Target, the alpha-ketoglutarate-dependent dioxygenase ABH7 from Aphidomorpha (possibly a single domain of it): MFTGNLACKEIVLNQLFSASRLFHLNKLFSKSSSSIEHNILKSVDKSEYVRYKFPKCINNLVDIKLQQFDSSFTIVPDIVSVDEESRLIDEIEKSLKRLRYQHDHWDDAIHGYRETEIITWKDQNNSNVIQKLRNRVFAESITEQMQRVHVLDLCDKGYVKPHIDSIRFCGNIIAGLSLLSDSVMRLADEKHPDIYVVYALLPRRSLYIMKDSARYQYTHEILSDGAPSVFSDRQIVRERRVSIVMRNEPPVEAEK

Starting design, a 92-residue minibinder: MRRRGGGRPLNRREVERLFRRINRYLRNPEEATTREMERLMRLFMRLRHNVFPDQRRRLERVKARVREALYDFLEANPDVRYLFLYKLFPAR

In silico complex, binder last:
């Protein structure tokens, strides 16, 4: 039987207008009612931060892929205050200032970077901030959180090449707190990297959360320059950027 | 920034020796100690900084084998995984 053509046309039309908004509203209604108003103000206009470069004239697959990504990737602007950022950076700098920026990662994956890990925060205010982020990010995690957070410092021209974090050593949830600078993350479908591309603006003091579809099916990279053409209506200036990355453990039998 | 401050550039015979040394480590990566794995990574970095342009495809094949050896080692040795964690990301 020949029924595929009409379904494709209808899905393409719906993709342009309603999928992101419907997902956004559904996500808000799944949260507790006492926090809805605050979260609505911070996350209602996802198009400010996430912009899709997906085909327009396409079948059911495009709409499914858009909905899957949209439900699996979140940006929360202004998640930490200016003072919280300052205290986090002050503590991090004590470790980082002794390190040189590296330009020759062994797998050629990161350029203009230095890095450290933190298990225990000396400043209790920093410990409390990180714990609040962990509680939000991993609220529904099935596996243990990694106790270490990864701190990645990119100089103003530093970048991360496209990659997917190892599924052998990292679970389904990755989140990053972006400090000091705006930056742009580019995500591309692993199987069709020239067709399904997403650009995410990561504002200073914002948290990104990627899980499931976004975490496994898309490569992600951090651009060295902040102003790709999809954000030509924004002034994005890339400077030194520090991220605090939080991950959960893979499932006990995560062999594949 | 390249790592070239440690000495003169290697000639082709010296580069071939690095390929052979790395291949020796890659025969039994699951039996490597942490120190041996760290040495493998240092040798690979030295190789990468010294390969000739016509050896770049060969270097990429060695890199893929080094990645798998590191992953197999860390799967067998989970207590030292944190020493290498960020060297695993990205893995593409």
């Amino acid at each position: 039987m020949f029924t595929g053509n009409l379904a494709c046309k209808e899905i393409v039309l719906n993709q342009l207008f309603s999928a992101s908004r419907l997902f956004h509203l559904n996500k808000l209604f799944s949260k507790s009612s006492s926090s809805i108003e605050h979260n609505i103000l911070k996350s209602v206009d996802k198009s400010e931060y996430v912009r899709y470069k997906f085909p327009k004239c396409i079948n059911n697959l495009v709409d499914i892929k858009l909905q899957q990504f949209d439900s699996s990737f979140t940006i929360v602007p202004d998640i930490v205050s200016v003072d919280e950022e300052s205290r986090l950076i002050d503590e991090i700098e004590k470790s980082l200032k002794r390190l040189r920026y590296q330009h020759d990662h062994w797998d050629d994956a990161i350029h203009g970077y230095r890095e450290t890990e933190i298990i225990t925060w000396k400043d209790q205010n920093n410990s409390n901030v990180i714990q609040k982020l962990r509680n939000r990010v991993f609220a529904e995690s099935i596996t243990e959180q990694m106790q270490r957070v990864h701190v990645l410092d990119l100089c103003d021209k530093g970048y991360v090449k496209p990659h997917i974090d190892s599924i052998r050593f990292c679970g389904n949830i990755i989140a990053g707190l972006s400090l000091l600078s705006d930056s742009v993350m580019r995500l591309a479908d692993e199987k069709h990297p020239d067709i399904y591309v997403v650009y995410a603006l990561l504002p200073r003091r914002s948290l990104y959360i990627m899980k499931d579809s976004a975490r496994y099916q898309y490569t992600h990279e951090i651009l060295s320059d902040g102003a790709p053409s999809v954000f030509s209506d924004r002034q994005i200036v890339r400077e030194r950027r520090v991220s605090i990355v939080m991950r959960n453990e893979p499932p006990v039998e995560a062999e594949k | 920034m390249r790592r070239r401050g440690g000495g003169r550039p290697l000639n082709r015979r010296e580069v071939e020796r690095l390929f052979r040394r790395i291949n020796r480590y890659l025969r039994n990566p699951e039996e490597a100690t942490t120190r041996e794995m760290e040495r493998l990574m240092r040798l690979f970095m030295r190789l990468r900084h010294n390969v000739f342009p016509d050896q770049r495809r060969r270097l990429e094949r060695v890199k893929a084998r080094v990645r798998e050896a590191l992953y197999d080692f860390l799967e067998a040795n989970p207590d030292v995984r944190y020493l290498f964690l960020y060297k695993l990301f990205p893995a593409r």

The site included an acidic target loop, D104 to D108, with W106 in its middle, and a second loop carrying R168 and F169. Binder helices 2 and 3 gathered around W106, and helices 3 and 4 met F169. Helix 4 and the C-terminal tail also reached target R148, H150, H163 and R247. All structures and binding effects described here were computed, and none was measured.

## Candidate 1: Y82H+R92A

Binder Y82, in helix 4, lay against target R148, and R92, at the tip of the tail, formed a salt bridge with target E190. The candidate ranked higher than the start and became the running best.

H82 kept the R148 contact. A92 gave up the salt bridge, but it touched target I222 and its backbone hydrogen-bonded to R241, while binder A91 settled against target H150 and L152. A small terminal residue may have let the tail lie closer to the target's strands, although neither swap was tested alone.

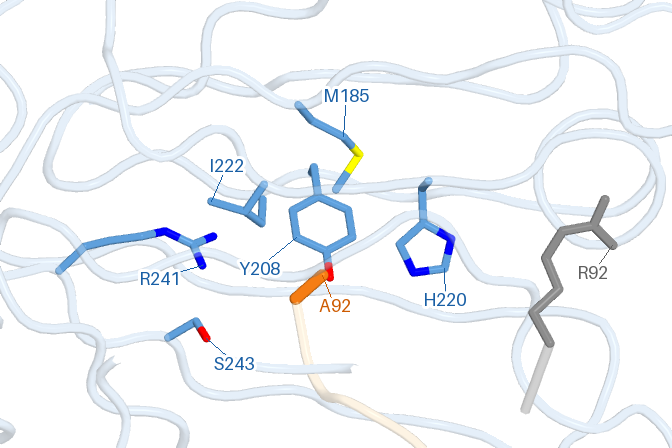
R92A near target I222 and R241, with the old binder laid onto the new pose, the old side chain gray, the new one orange and target residues blue. Only one of the repeated predictions is pictured each time, with dashes for its possible hydrogen bonds; some don't hold up in repeat predictions, and the text doesn't count them.

## Candidate 2: H49R+K63R

In helix 2, H49 hydrogen-bonded to target D104, and in helix 3, K63 formed a salt bridge with target D107. The pair ranked about level with the running best and was not kept.

R49 made a salt bridge with D104. R63 still lay against D107 but traded its salt bridge for a hydrogen bond to the backbone of target W106. Each position exchanged one polar interaction for another, which probably left the balance unchanged.

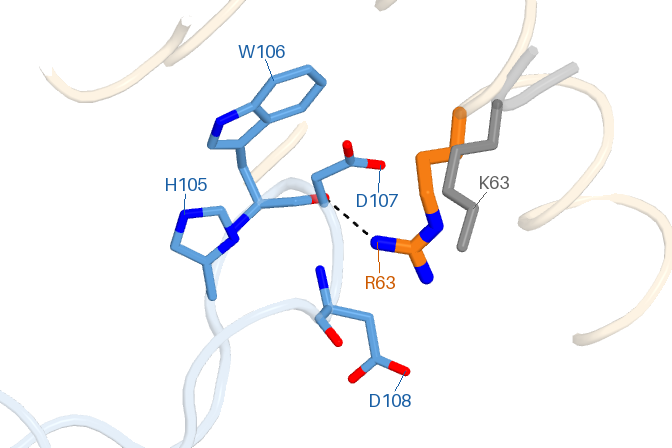
K63R beside target W106, D107 and D108.

## Candidate 3: R48M+E60K

R48, in helix 2, formed salt bridges with target D104 and D108 and hydrogen-bonded to the H105 backbone. E60, in helix 3, had no lasting contact with the target. This candidate ranked lower and was dropped.

M48 rested on target W106 with none of those polar bonds, and K60 stayed off the interface. Removing a positive charge from beside the acidic loop was the likelier cause, though an indirect effect of E60K could not be excluded.

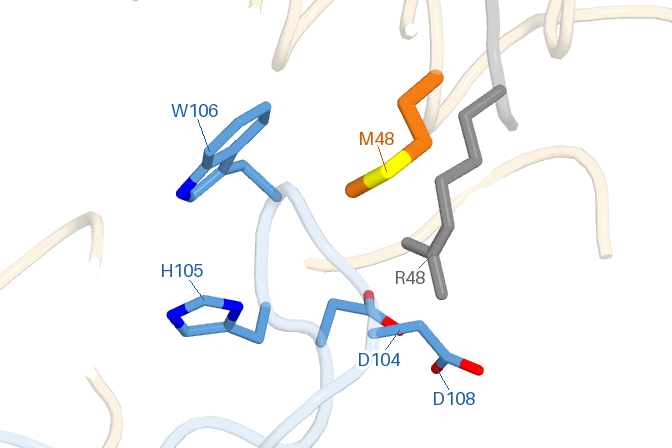
R48M with target D104, H105, W106 and D108.

## Candidate 4: K63R

Binder K63, the salt-bridge partner of target D107, was now swapped alone. The ranking hardly moved, so lysine stayed.

As in candidate 2, R63 touched D107 and hydrogen-bonded to the backbone of target W106. Either long, positively charged side chain seemed to suit this edge of the loop.

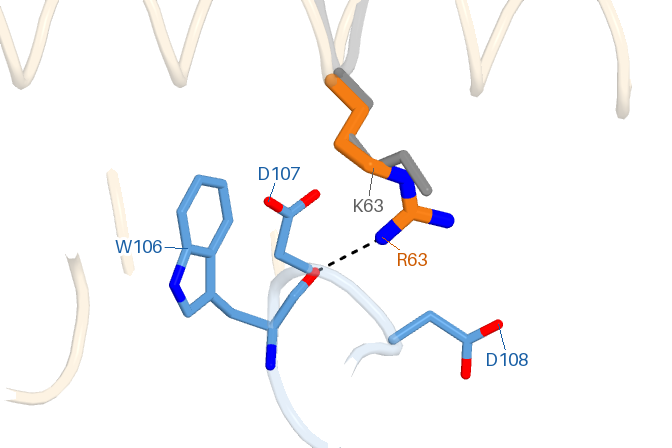
K63R next to target W106, D107 and D108.

## Candidate 5: E75F+L88Y

E75, in helix 3, formed a salt bridge with target R168 and touched F169. L88, in helix 4, leaned on target W106. The candidate ranked far higher, and both swaps entered the running best.

F75 lay against both R168 and F169. Y88 kept the W106 contact and added hydrogen bonds from its backbone to target H105 and W106. Elsewhere, binder L70 reached W106, and binder H82 touched target M146 and hydrogen-bonded to E249. Aromatic rings offer broad surfaces to other rings and to arginine, which may explain the gain, but the share of each swap was unknown.

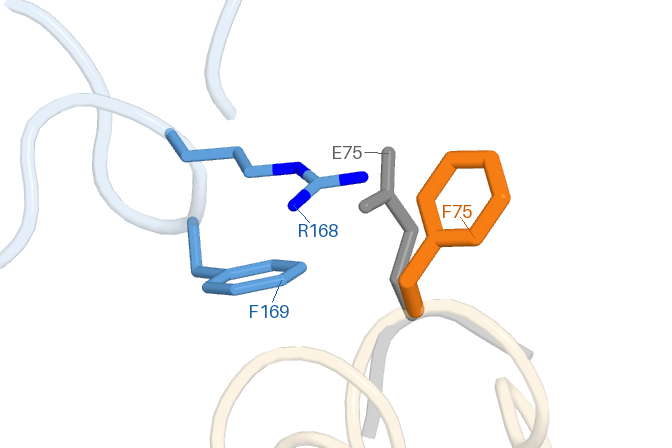
E75F with target R168 and F169.

## Candidate 6: R48K+L70S

Binder R48 paired with target D108 and hydrogen-bonded to the backbone of D104 and H105. L70, in helix 3, touched target W106. Together the swaps ranked far lower, and the running best stood.

K48 still bonded to the H105 backbone and formed salt bridges with D104 and D108, whereas S70 had no steady hold on the target. A small polar serine may have left a gap in the nonpolar surroundings of W106, though this pair alone could not separate the two effects.

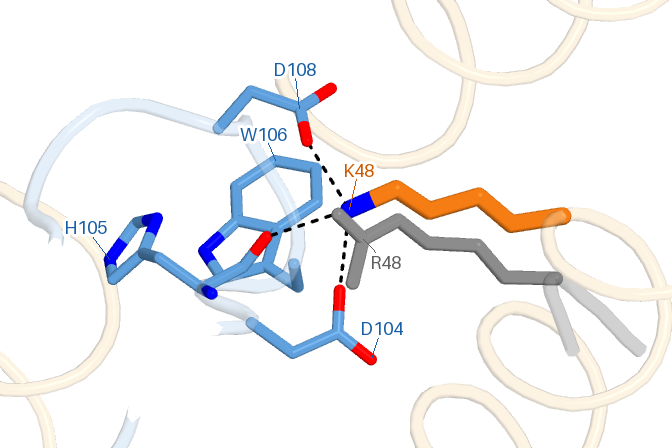
R48K among target D104, H105, W106 and D108.

## Candidate 7: H82E+A92Y

Binder H82 touched target M146 and hydrogen-bonded to E249. Binder A92 sat against target I222, its backbone bonded to R241 and S243. The result ranked far lower and was set aside.

E82 gained a salt bridge with target R148 but brought its negative charge close to E249. Y92 kept the backbone bonds, spread over target I110, V160, H163 and H220, and hydrogen-bonded to H163. Charge repulsion, crowding at the tail or both may have outweighed these added contacts.

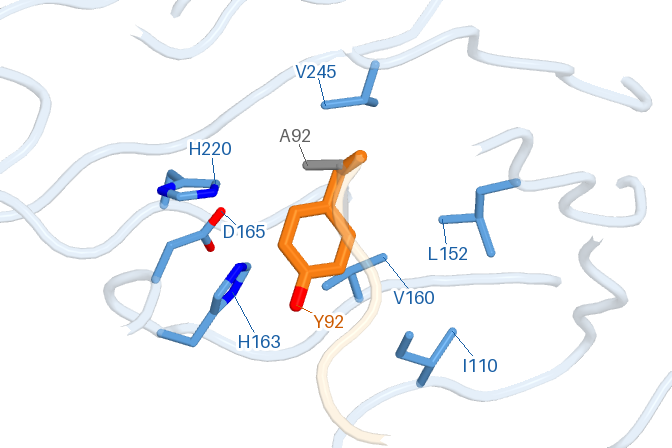
A92Y with target I110, V160, H163 and H220.

## Candidate 8: M41V+R67F

M41 in helix 2 and R67 in helix 3 both touched target W106, and R67 also formed a salt bridge with D107. The candidate ranked far lower, and neither swap was kept.

Both new residues still met W106, but F67 lay against D107 with no charge to pair with it. Placing a nonpolar ring beside a carboxylate was a plausible cost, and the shorter valine may have added to it.

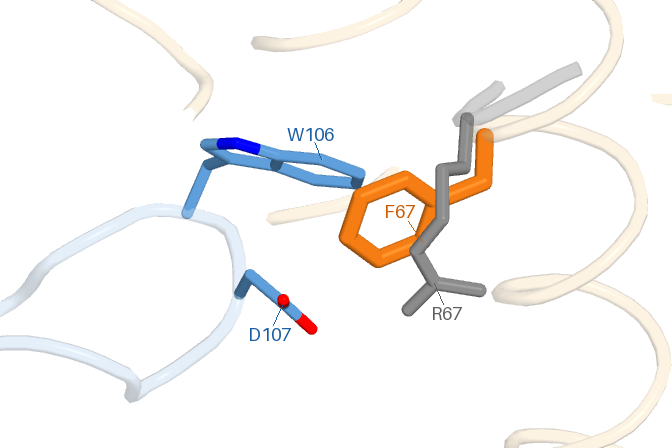
R67F beside target W106 and D107.

## Candidate 9: L85M+Y86R

In helix 4, L85 touched target F169. Its neighbor Y86 lay across target M146, R148, V149 and H150, with hydrogen bonds to the R148 backbone and from its own backbone to H150. Ranking lower, this pair was not carried forward.

M85 kept the F169 contact. R86 formed a salt bridge with target E117 and still touched H150, but lost the tyrosine's other contacts. One new ion pair probably could not replace the ring's broad fit and both hydrogen bonds.

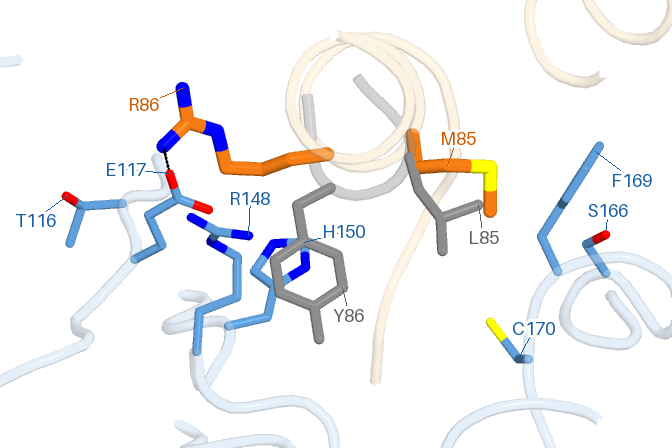
L85M+Y86R with target E117, R148, H150 and F169.

## Candidate 10: K63I

Binder K63 ran along target W106 and D107 and formed a salt bridge with the latter. The swap ranked lower and was dropped.

I63 only grazed those two residues. Since arginine had been tolerated without the salt bridge, the position seemed to need reach and a polar tip, both of which the short, branched isoleucine lacked.

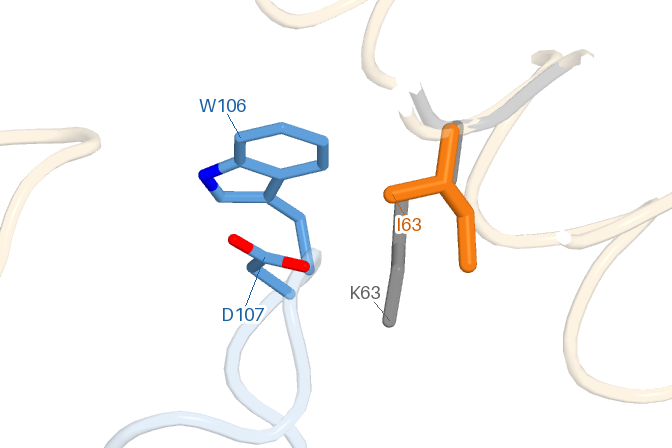
K63I near target W106 and D107, with the old binder laid onto the new pose.

## Candidate 11: A91G

A91, in the tail, nestled against target H150 and V245. With glycine there the design ranked lower, so alanine remained.

G91 was near several target residues but made only faint contact with any. The methyl group probably filled a small space against the strands, and glycine may also have made the tail more flexible.

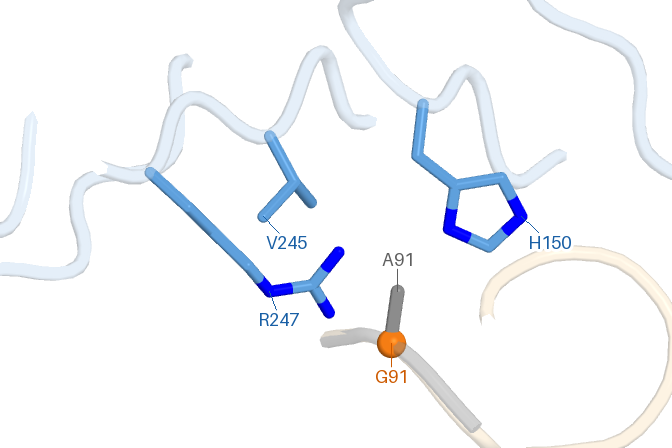
A91G with target H150, V245 and R247.

## Candidate 12: M45L+H82D

M45, in helix 2, touched target D104 and W106, while binder H82 linked target M146 and E249. This candidate ranked far lower and left the running best unchanged.

L45 kept only W106. D82 lay against target R148, without the M146 contact or the hydrogen bond to E249. As in candidate 7, an acid at position 82 may have been a poor neighbor for E249, but leucine's shorter reach could also have mattered.

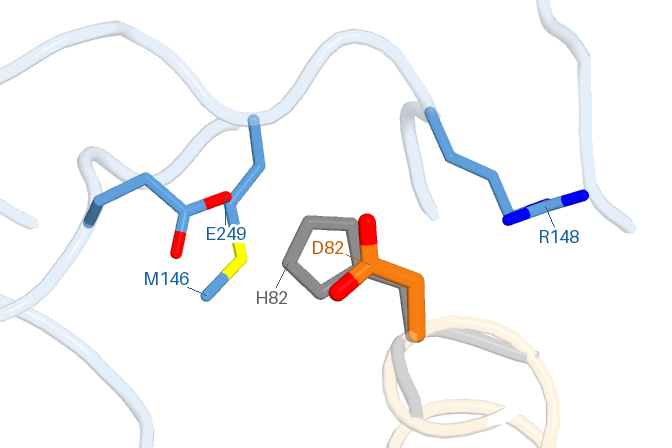
H82D with target M146, R148 and E249.

## Candidate 13: R48K

Binder R48, which held target D108 and the backbone of D104 and H105, was swapped by itself. The candidate ranked higher and became the running best.

K48 kept the D108 salt bridge and the H105 hydrogen bond, and no added contact explained the gain. Because candidate 6 differed from this design only by L70S, its large drop could now be traced to that swap.

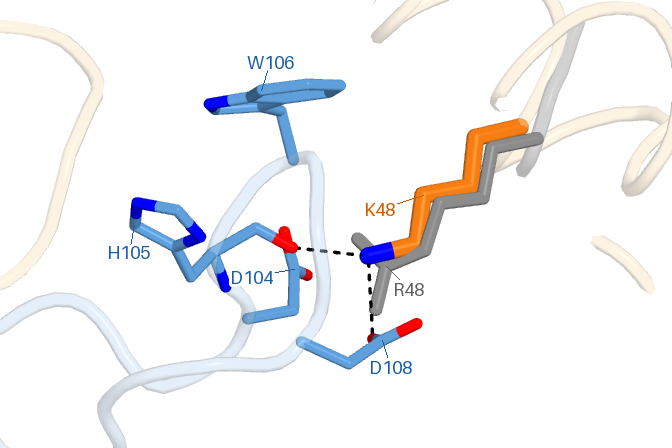
R48K next to target D104, H105, W106 and D108.

## Candidate 14: R67H+R81I

Binder R67 lay on target W106 and paired with D107, and R81, in helix 4, touched target F169. The pair ranked far lower than the running best and was discarded.

H67 and I81 kept their contacts with W106 and F169, respectively, but the D107 salt bridge disappeared, as did the bond from binder H82 to target E249. Histidine, shorter and mostly neutral, was probably a weak substitute for arginine, though R81I may have contributed.

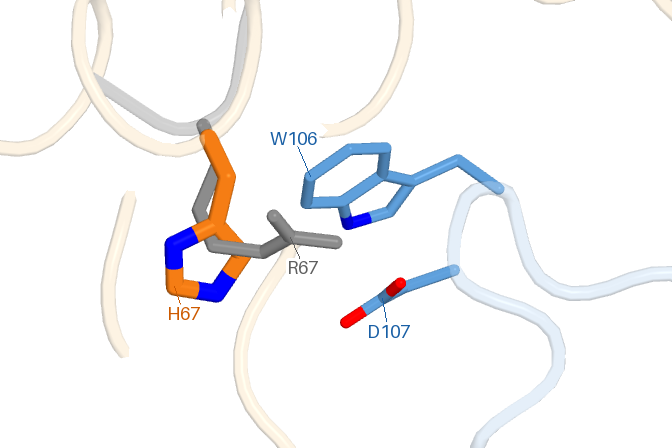
R67H beside target W106 and D107.

## Candidate 15: R67Y+H82V

These swaps replaced binder R67, the partner of target W106 and D107, and binder H82, the partner of target M146 and E249. The design ranked lower and was not kept.

Y67 touched W106 and D107 without a salt bridge. V82 touched M146 and R148 but could not hydrogen-bond to E249. Each position kept its packing and lost a polar interaction, so either could have caused the drop.

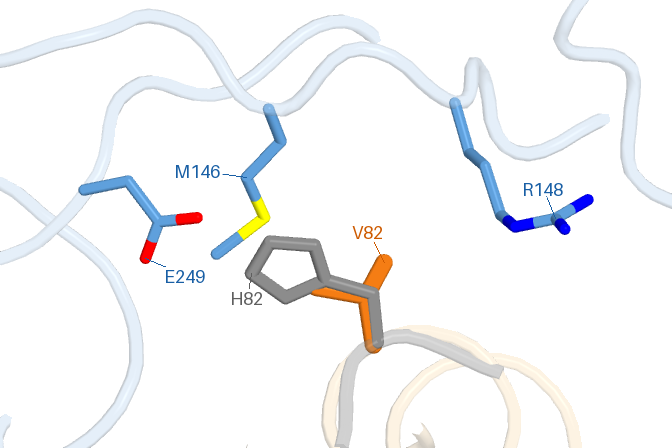
H82V among target M146, R148 and E249.

## Candidate 16: R67V+Y86W

Binder R67 held target W106 and D107. Binder Y86 covered target M146, R148, V149, H150 and R247 and made two hydrogen bonds. This combination ranked far lower, and the running best stayed in place.

V67 retained only W106. W86 shifted toward target E115, T116 and E117, hydrogen-bonding to E117 and keeping just H150 of the tyrosine's partners. The lost D107 salt bridge and the shift at position 86 both echoed earlier lower-ranked candidates, so both may have counted.

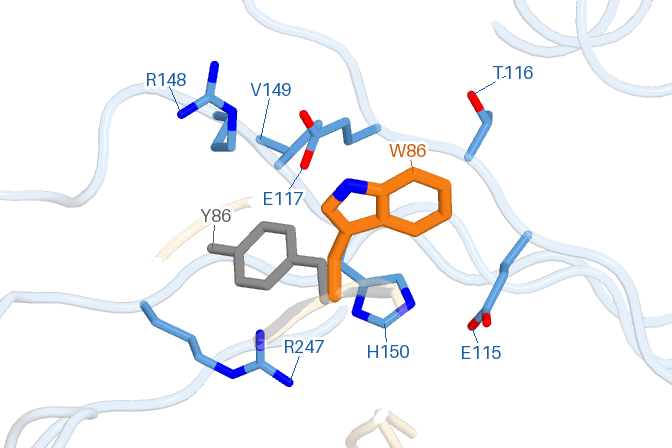
Y86W with target E115, E117, R148, H150 and R247.

## The overall best

Candidate 13, carrying R48K+E75F+H82 in place of Y82+L88Y+R92A, ranked far higher than the start, and its interface was predicted with confidence.

Its sequence: MRRRGGGRPLNRREVERLFRRINRYLRNPEEATTREMERLMRLFMRLKHNVFPDQRRRLERVKARVREALYDFLFANPDVRHLFLYKYFPAA

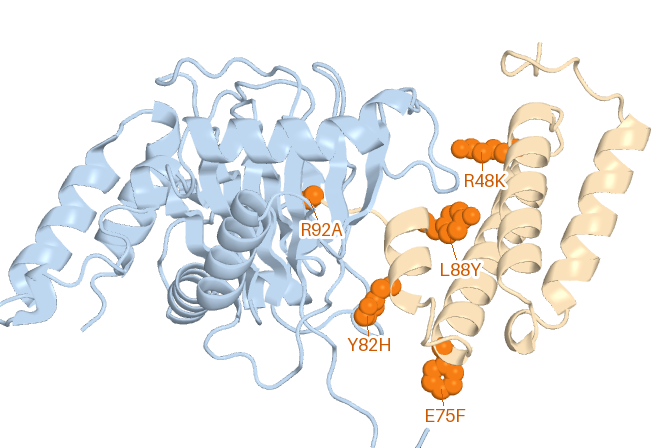
The whole final complex, with the target pale blue, the binder pale orange and the side chains that differ from the start as orange spheres.

## What the target wanted

Around target W106, the predictions favored a nonpolar enclosure of binder M41, F44, M45, V66, L70 and Y88, with serine at 70 especially costly. For the surrounding aspartates they favored long, positive side chains: lysine over arginine at binder position 48, either one at 63, and arginine at 67. Every candidate that removed one of these charges ranked lower, although only at 63 was the removal tested alone. Aromatic residues at binder 75 and 88, facing target R168, F169 and W106, were strongly favored as a pair.

Further along the binder, the predictions favored histidine at 82 beside target E249, tyrosine at 86 across target M146 to H150, and alanines at 91 and 92 against the strands. They argued against glycine at 91 and, on the evidence of paired swaps only, against an acid at 82, arginine or tryptophan at 86, and a bulky residue at 92.